The starting design is an 80-residue minibinder that rests its second and third helices and its C-terminal loop against the acyl-homoserine-lactone synthase of Pseudomonas amygdali pv. tabaci.

Target: MSSGFEFQLASYTTMPVTLLETLYSMRKKIFSDRLEWKVRVSHAFEFDEYDNAATTYLVGSWNGVPLAGLRLINTCDPYMLEGPFRSFFDCPAPKNAAMAESSRFFVDTARARSLGILHAPLTEMLLFSMHNHAALSGLQSIITVVSKAMARIVRKSGWEHHVLSTGEASPGETVLLLEMPVTADNHQRLLGNIALRQPVTDDLLRWPIALGVSGSAPQACMHSAA

Starting binder: SQEIIDRVASLLQEMEDKGTRLANSGSERDRRKGQILLFFFSFLSEEFQDNLGDPDDLRDLAEDIRDVTESDDPSRFLMQ

The predicted pose of the binder on its target:
Amino acid sequence: MSSGFEFQLASYTTMPVTLLETLYSMRKKIFSDRLEWKVRVSHAFEFDEYDNAATTYLVGSWNGVPLAGLRLINTCDPYMLEGPFRSFFDCPAPKNAAMAESSRFFVDTARARSLGILHAPLTEMLLFSMHNHAALSGLQSIITVVSKAMARIVRKSGWEHHVLSTGEASPGETVLLLEMPVTADNHQRLLGNIALRQPVTDDLLRWPIALGVSGSAPQACMHSAA
Amino acid sequence: SQEIIDRVASLLQEMEDKGTRLANSGSERDRRKGQILLFFFSFLSEEFQDNLGDPDDLRDLAEDIRDVTESDDPSRFLMQ
């Protein structure tokens, strides 16, 4: 049975230009208030200083149509908790080769609806694909800054995690710094939750599919403990 | 209690109504805000149904739904 879904892994340097432009266009529509001044010539696109040679992207598609994505940066490279999110928390920003930051998560529910696939577990498949990638890359955990609402989505996905810090993005706006361990137990929980909604296919187990050799973050930080 | 169940249901209806209205807007920015609201609606409505017997969680859920729905920039509620 073909699912029609595909989750792909690409580096900033190896991503096809048309896919990169599509990703940034979708991000523009979702994250528009975060556009950098210096990139105004690309007003149809959203990107920032964390879209660079150290960046890895995970992109979910249905029959070749991109619907979902996120980005990853190893914490040994400059990442968002060290910069724009630093003031939200009073804890140190980790620098650990075994830890990557996830950001710019999105699922295009309007497009999924128009394609008749709104019921598909896109969020769960994206998170499962990220866990698979992280495990194959030797990462011990993923960190991310989320709202309380988004933390519920992570919990319901089956990815057991812990809150490293609670902070504020602005007065009254609570944010959480989550650490999401990469473990065999979490792999099984994520897979089990998808299996409740659809058959487990060989494709699902192999996602994400690498598009090519990436210009990954420097290898020097891959040996830190969690 | 039935009071918190009714409150969460009402907040979810408000989230769906706002999300749908914005998703049908002529403004591209508003359509994407509506998309984010409908994303949260689909997930949080399942949370609601799964936790009907937990009044403390329902109170927290009500707050989370309201925070997303009332935000000027619901993208702040995603994995930033």

On helix 2, binder F39, F40 and F43 gather around target I153. Acidic side chains from helices 2 and 3 pair with target K148, R152 and K156, while binder M79 and Q80, at the loop's end, hydrogen-bond to the target's backbone.

All structures and binding effects here are computed predictions, not laboratory measurements. Each step mutates the incumbent, the best binder so far.

Problem. What do L38Y, D57R and R76Y do to binding?

Solution. They greatly weaken predicted binding. On helix 3, binder position 57 trades a salt bridge with target R152 for a positive charge near target R155, a plausible source of repulsion. Binder Y38 meets target R113, and binder Y76 replaces a salt bridge to target E173 with a hydrogen bond. The start remains the incumbent.

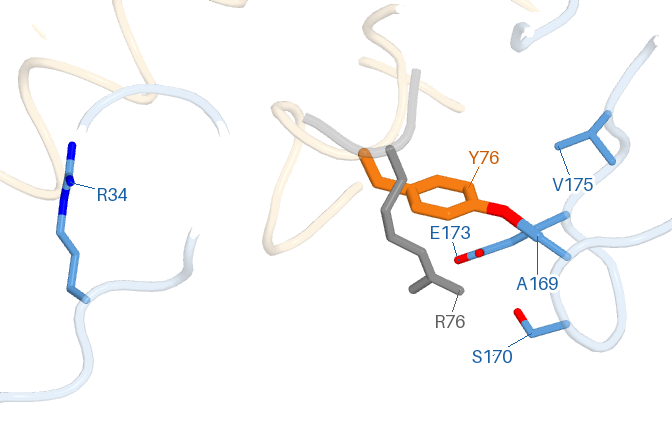
R76Y near target A169 and E173, with the old side chain gray, the new one orange and target residues blue. The close-ups each come from a single predicted structure, whose polar contacts are dashed; some don't hold up in repeat predictions, and the text doesn't count them.

Problem. Do F39M, F77Y and M79V impair binding?

Solution. Yes, modelled binding is impaired. Binder M39 keeps target T109 but loses target F105, V107 and I153, suggesting that a ring fills this hydrophobic patch better. Binder V79 leaves target R104 and F105, while binder Y77 preserves the contact with target S147.

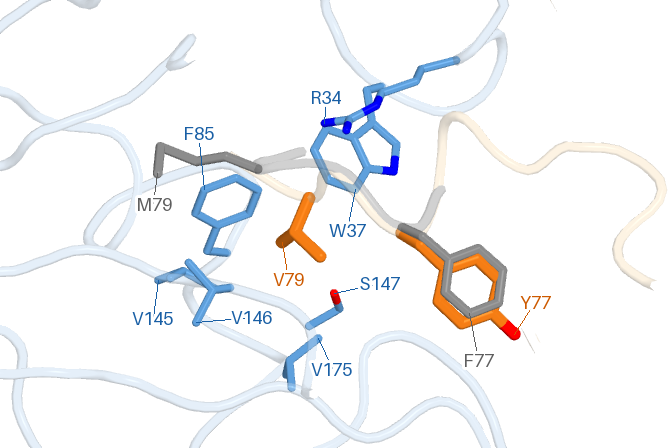
M79V and F77Y near target V146 and S147, with the old binder overlaid on the new pose.

Problem. Are Q35Y, E47Y and R76Y worth making?

Solution. Probably not; binding is predicted to fall sharply. The tyrosines all find target surface to lie against, but binder positions 47 and 76 surrender salt bridges to target R152 and E173. The added packing may be a poor substitute for charge pairing.

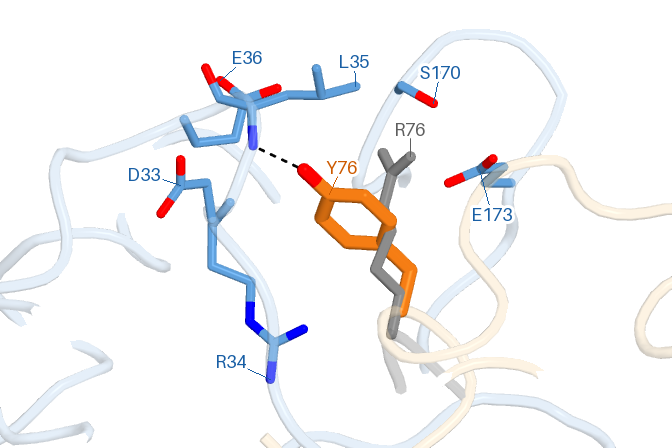
R76Y near target R34, L35 and E173.

Problem. Good or bad for binding: F39Q, L61E and R76H?

Solution. Very bad, by prediction. The binder loses the ring that lay against target F105 and I153, the leucine beside target R152 and the arginine paired with target E173. No reliable pose emerges, so the new contacts are unknown.

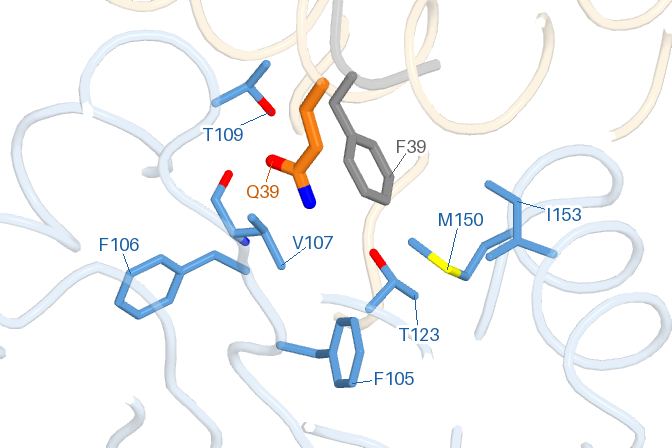
F39Q near target F105, V107 and I153.

Problem. Weaker or stronger: the binder with E46Y?

Solution. Weaker, in the model. Either side chain on helix 2 touches target K156, but tyrosine lacks a negative charge to complement it. Farther away, binder Q80 loses backbone pairing with target R104 and V145, for no evident local reason.

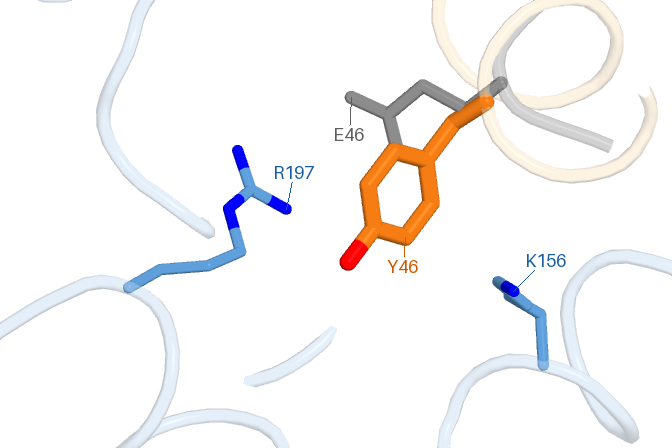
E46Y near target K156 and R197.

Problem. Will the target be bound less tightly after D60Q, M79I and Q80Y?

Solution. Yes, much looser binding is predicted. Binder positions 79 and 80 give up their backbone pairing with the target and settle near target R34. Binder position 60 only grazes target R152 either way, making the rearranged loop the likelier cause.

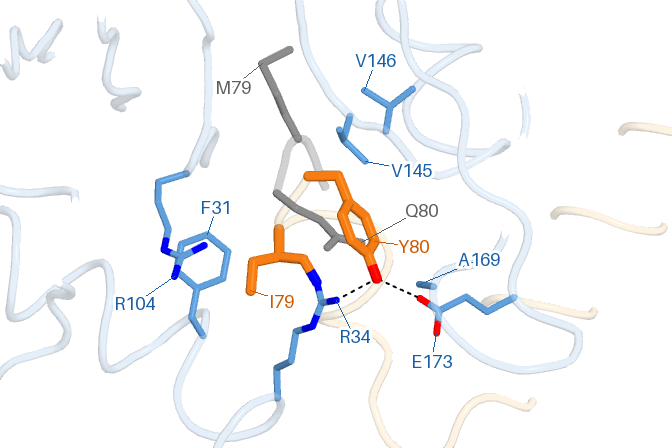
Q80Y and M79I near target R34, R104 and V145.

Problem. What do Q35R, S75Q and M79Y do to binding?

Solution. They weaken computed binding, and the pose moves. On helix 2, binder R35 leaves target T109 and A110 for the like-charged target K29. Binder Q75 loses a hydrogen bond to target R34, and binder Y79 abandons the methionine's site beside target F105 and M150.

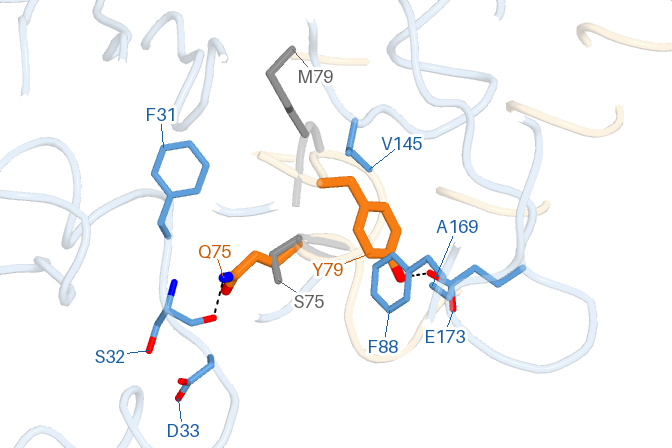
M79Y and S75Q near target F31, S32 and E173, with the old binder overlaid on the new pose.

Problem. Do Q35E, R76S and M79V impair binding?

Solution. No; predicted binding is left about intact. Binder E35 gains a salt bridge with target R113, binder S76 reduces the bridge with target E173 to a hydrogen bond, and binder V79 loses backbone pairing. Gains and losses may cancel, and the incumbent stays.

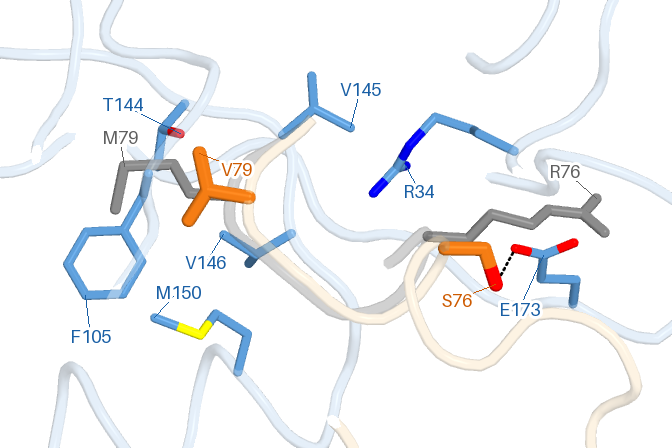
M79V and R76S near target F105, M150 and E173.

Problem. Are R76G, F77H and M79L worth making?

Solution. Probably not; the prediction leans toward weaker binding. Binder G76 cannot pair with target E173 and may loosen the loop. In an altered pose, binder L79 moves toward target I30 and F31, although binder H77 still holds target S147.

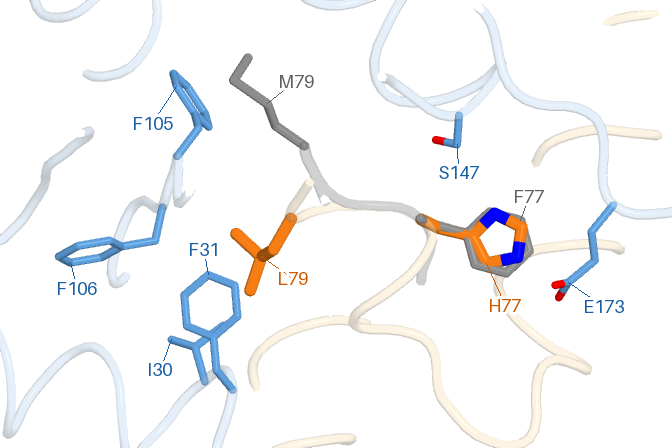
M79L and F77H near target F31, F105 and S147, with the old binder overlaid on the new pose.

Problem. Good or bad for binding: R29Q, D73H and M79D?

Solution. Neither, in the model. Near target D33, the binder loses both an attraction from its R29 and a likely repulsion from its D73. The pose changes, and binder D79 exchanges hydrophobic packing for a salt bridge with target R104, which may compensate.

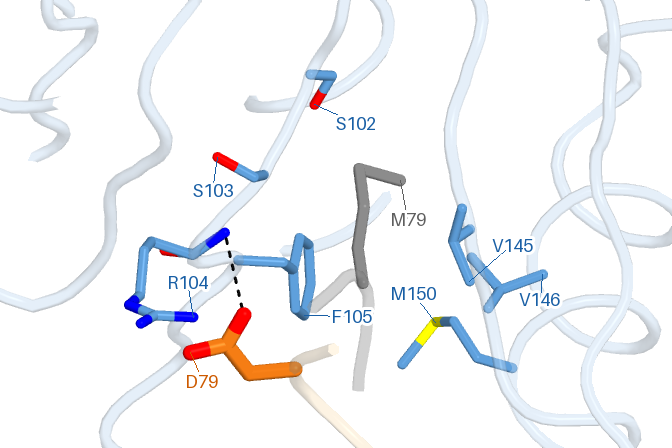
M79D near target R104, F105 and M150.

Problem. Weaker or stronger: the binder with E47Y, S75D and Q80I?

Solution. Weaker, by prediction. Binder Y47 forfeits the salt bridge to target R152, and binder D75 loses the serine's hydrogen bonds while approaching the like-charged target D33. The binder resettles with its I80 against target F105 and M150, apparently without making up the loss.

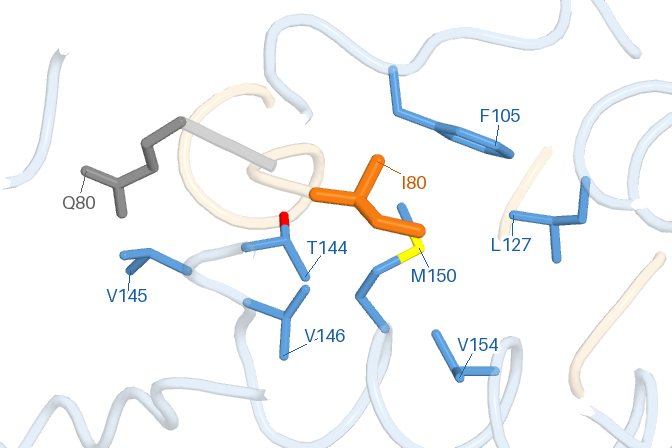
Q80I near target F105, V146 and M150, with the old binder overlaid on the new pose.

Problem. Will the target be bound less tightly after E46D, D50W and V68M?

Solution. Yes, far less tightly, the model suggests. Binder E46 and D50 both met target K156, so shortening one acid and removing the other may undermine that patch. Binder V68 only brushed target A149. Without a dependable pose, the explanation remains tentative.

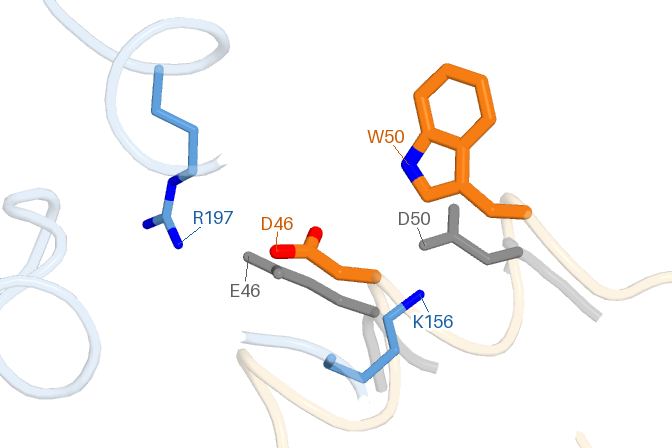
E46D and D50W near target K156 and R197.

Problem. What does M79V alone do to binding?

Solution. Nothing notable; predicted binding holds steady. Binder V79 leaves target F105 and M150 and lies against target W37, V145, V146 and S147. The loop seems able to find another seat, and the start is still the incumbent.

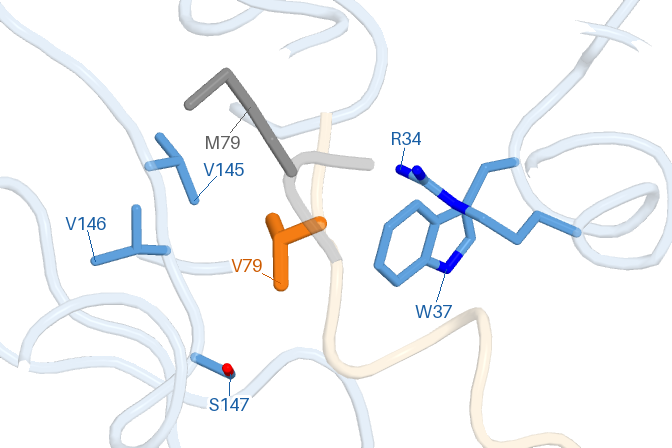
M79V near target W37, V145 and V146, with the old binder overlaid on the new pose.

Problem. Does Q35E alone impair binding?

Solution. No, it greatly improves predicted binding. Binder E35 stays against target A110, hydrogen-bonds to target T109 and adds a salt bridge with target R113. Glutamate supplies a complementary charge in nearly the same shape, which probably explains the gain. Earlier, R76S and M79V together apparently masked it. This variant becomes the incumbent.

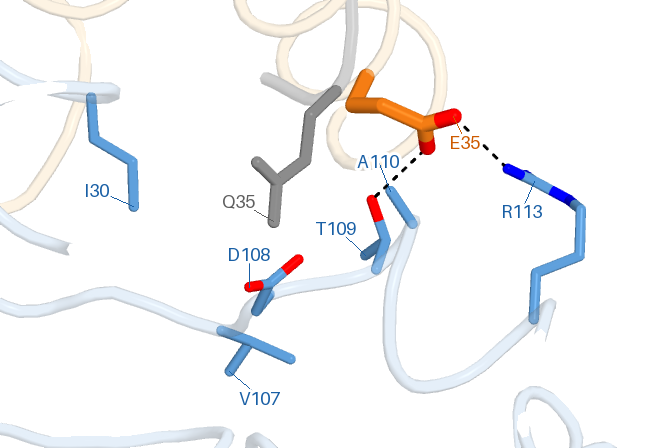
Q35E near target T109, A110 and R113.

Problem. Are K33R, R76S and Q80L worth making?

Solution. Probably not; a fall in binding is predicted, with some doubt. Binder R33 scarcely reaches target D33, and binder L80 keeps its backbone pairing but loses a hydrogen bond to target R34. Binder S76 again gives up the salt bridge with target E173, a possible cost.

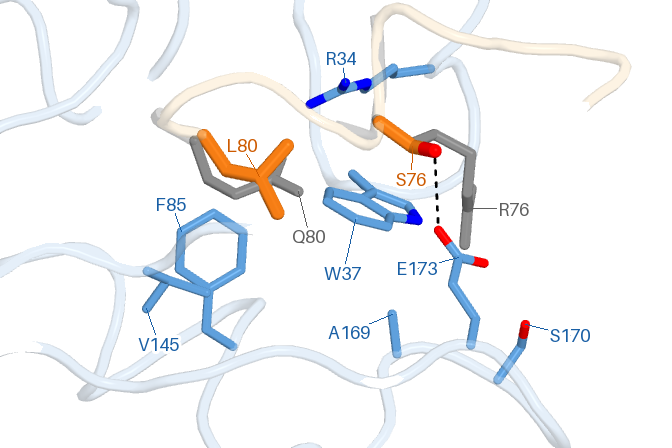
Q80L and R76S near target W37, F85 and E173.

Problem. Good or bad for binding: F39W, F43H and E47D?

Solution. Good, by prediction. The larger binder W39 adds contact with target F105, T123 and M150, and both it and binder H43 hydrogen-bond to target T123. Binder D47 keeps the bridge to target R152 but loses that to target R155. Rings bearing a polar nitrogen seem to suit this patch, though no mutation is tested alone. All are carried forward.

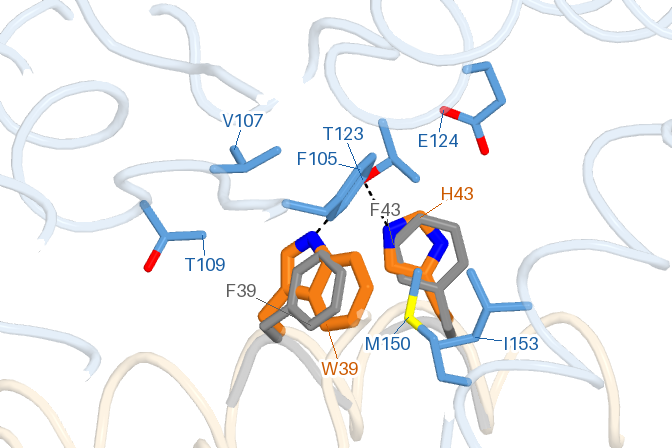
F39W and F43H near target T123, M150 and I153.

Problem. Weaker or stronger: the binder with R32T, D57N and D73N?

Solution. Slightly stronger, in the model. On helix 2, binder T32 nestles against target K29 and I30, shedding a likely repulsion from that lysine along with a salt bridge to target D108. Binder N57 holds target R152 by hydrogen bonds instead of charge, and binder position 73 remains peripheral. The mutations are kept together.

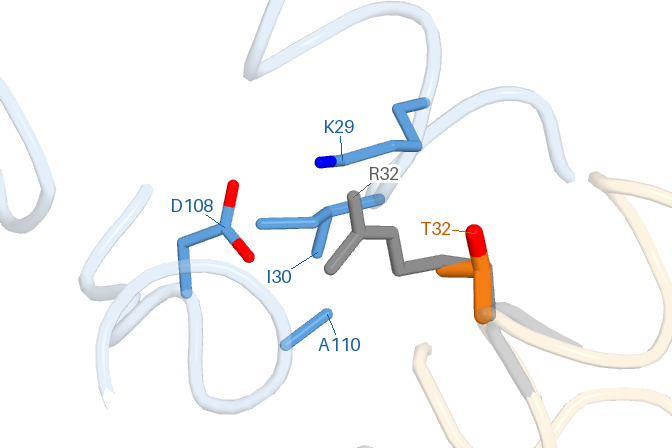
R32T near target K29, I30 and D108.

The best design overall carries R32T, Q35E, F39W, F43H, E47D, D57N and D73N, and is predicted to bind far better than the start.

Final binder: SQEIIDRVASLLQEMEDKGTRLANSGSERDRTKGEILLWFFSHLSEDFQDNLGDPDNLRDLAEDIRDVTESDNPSRFLMQ

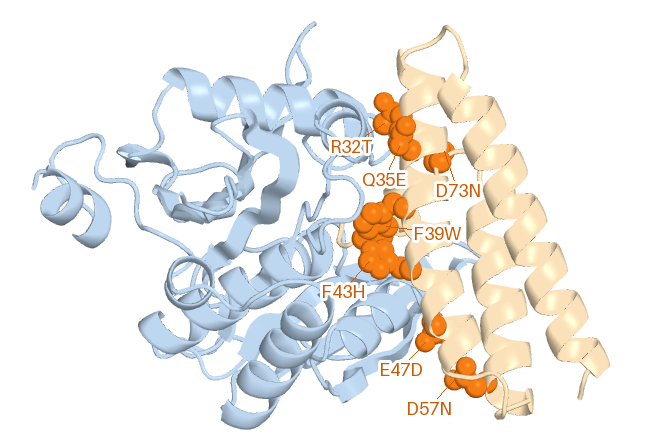
The final complex, with the target pale blue, the binder pale orange and side chains that differ from the start as orange spheres.

The predictions favor a binder anchored by helix 2. The clearest preference is glutamate at binder position 35, facing target R113. Aromatic rings at binder positions 39, 40 and 43 cover target I153, with tryptophan at 39 and histidine at 43 also hydrogen-bonding to target T123. Acids at binder positions 46, 47, 50 and 64 complement target K148, R152, K156 and R197, while small neutral polar residues serve at binder positions 32 and 57.

In the binder's loop, the predictions favor keeping R76 opposite target E173 and the terminal backbone against target R104, although binder position 79 tolerates valine. They disfavor tyrosine at binder position 46. Less certainly, since the evidence comes from combined mutations, they argue against removing the ring at binder position 39, trading salt bridges for bulky aromatics, and placing positive charges beside the target's lysines and arginines.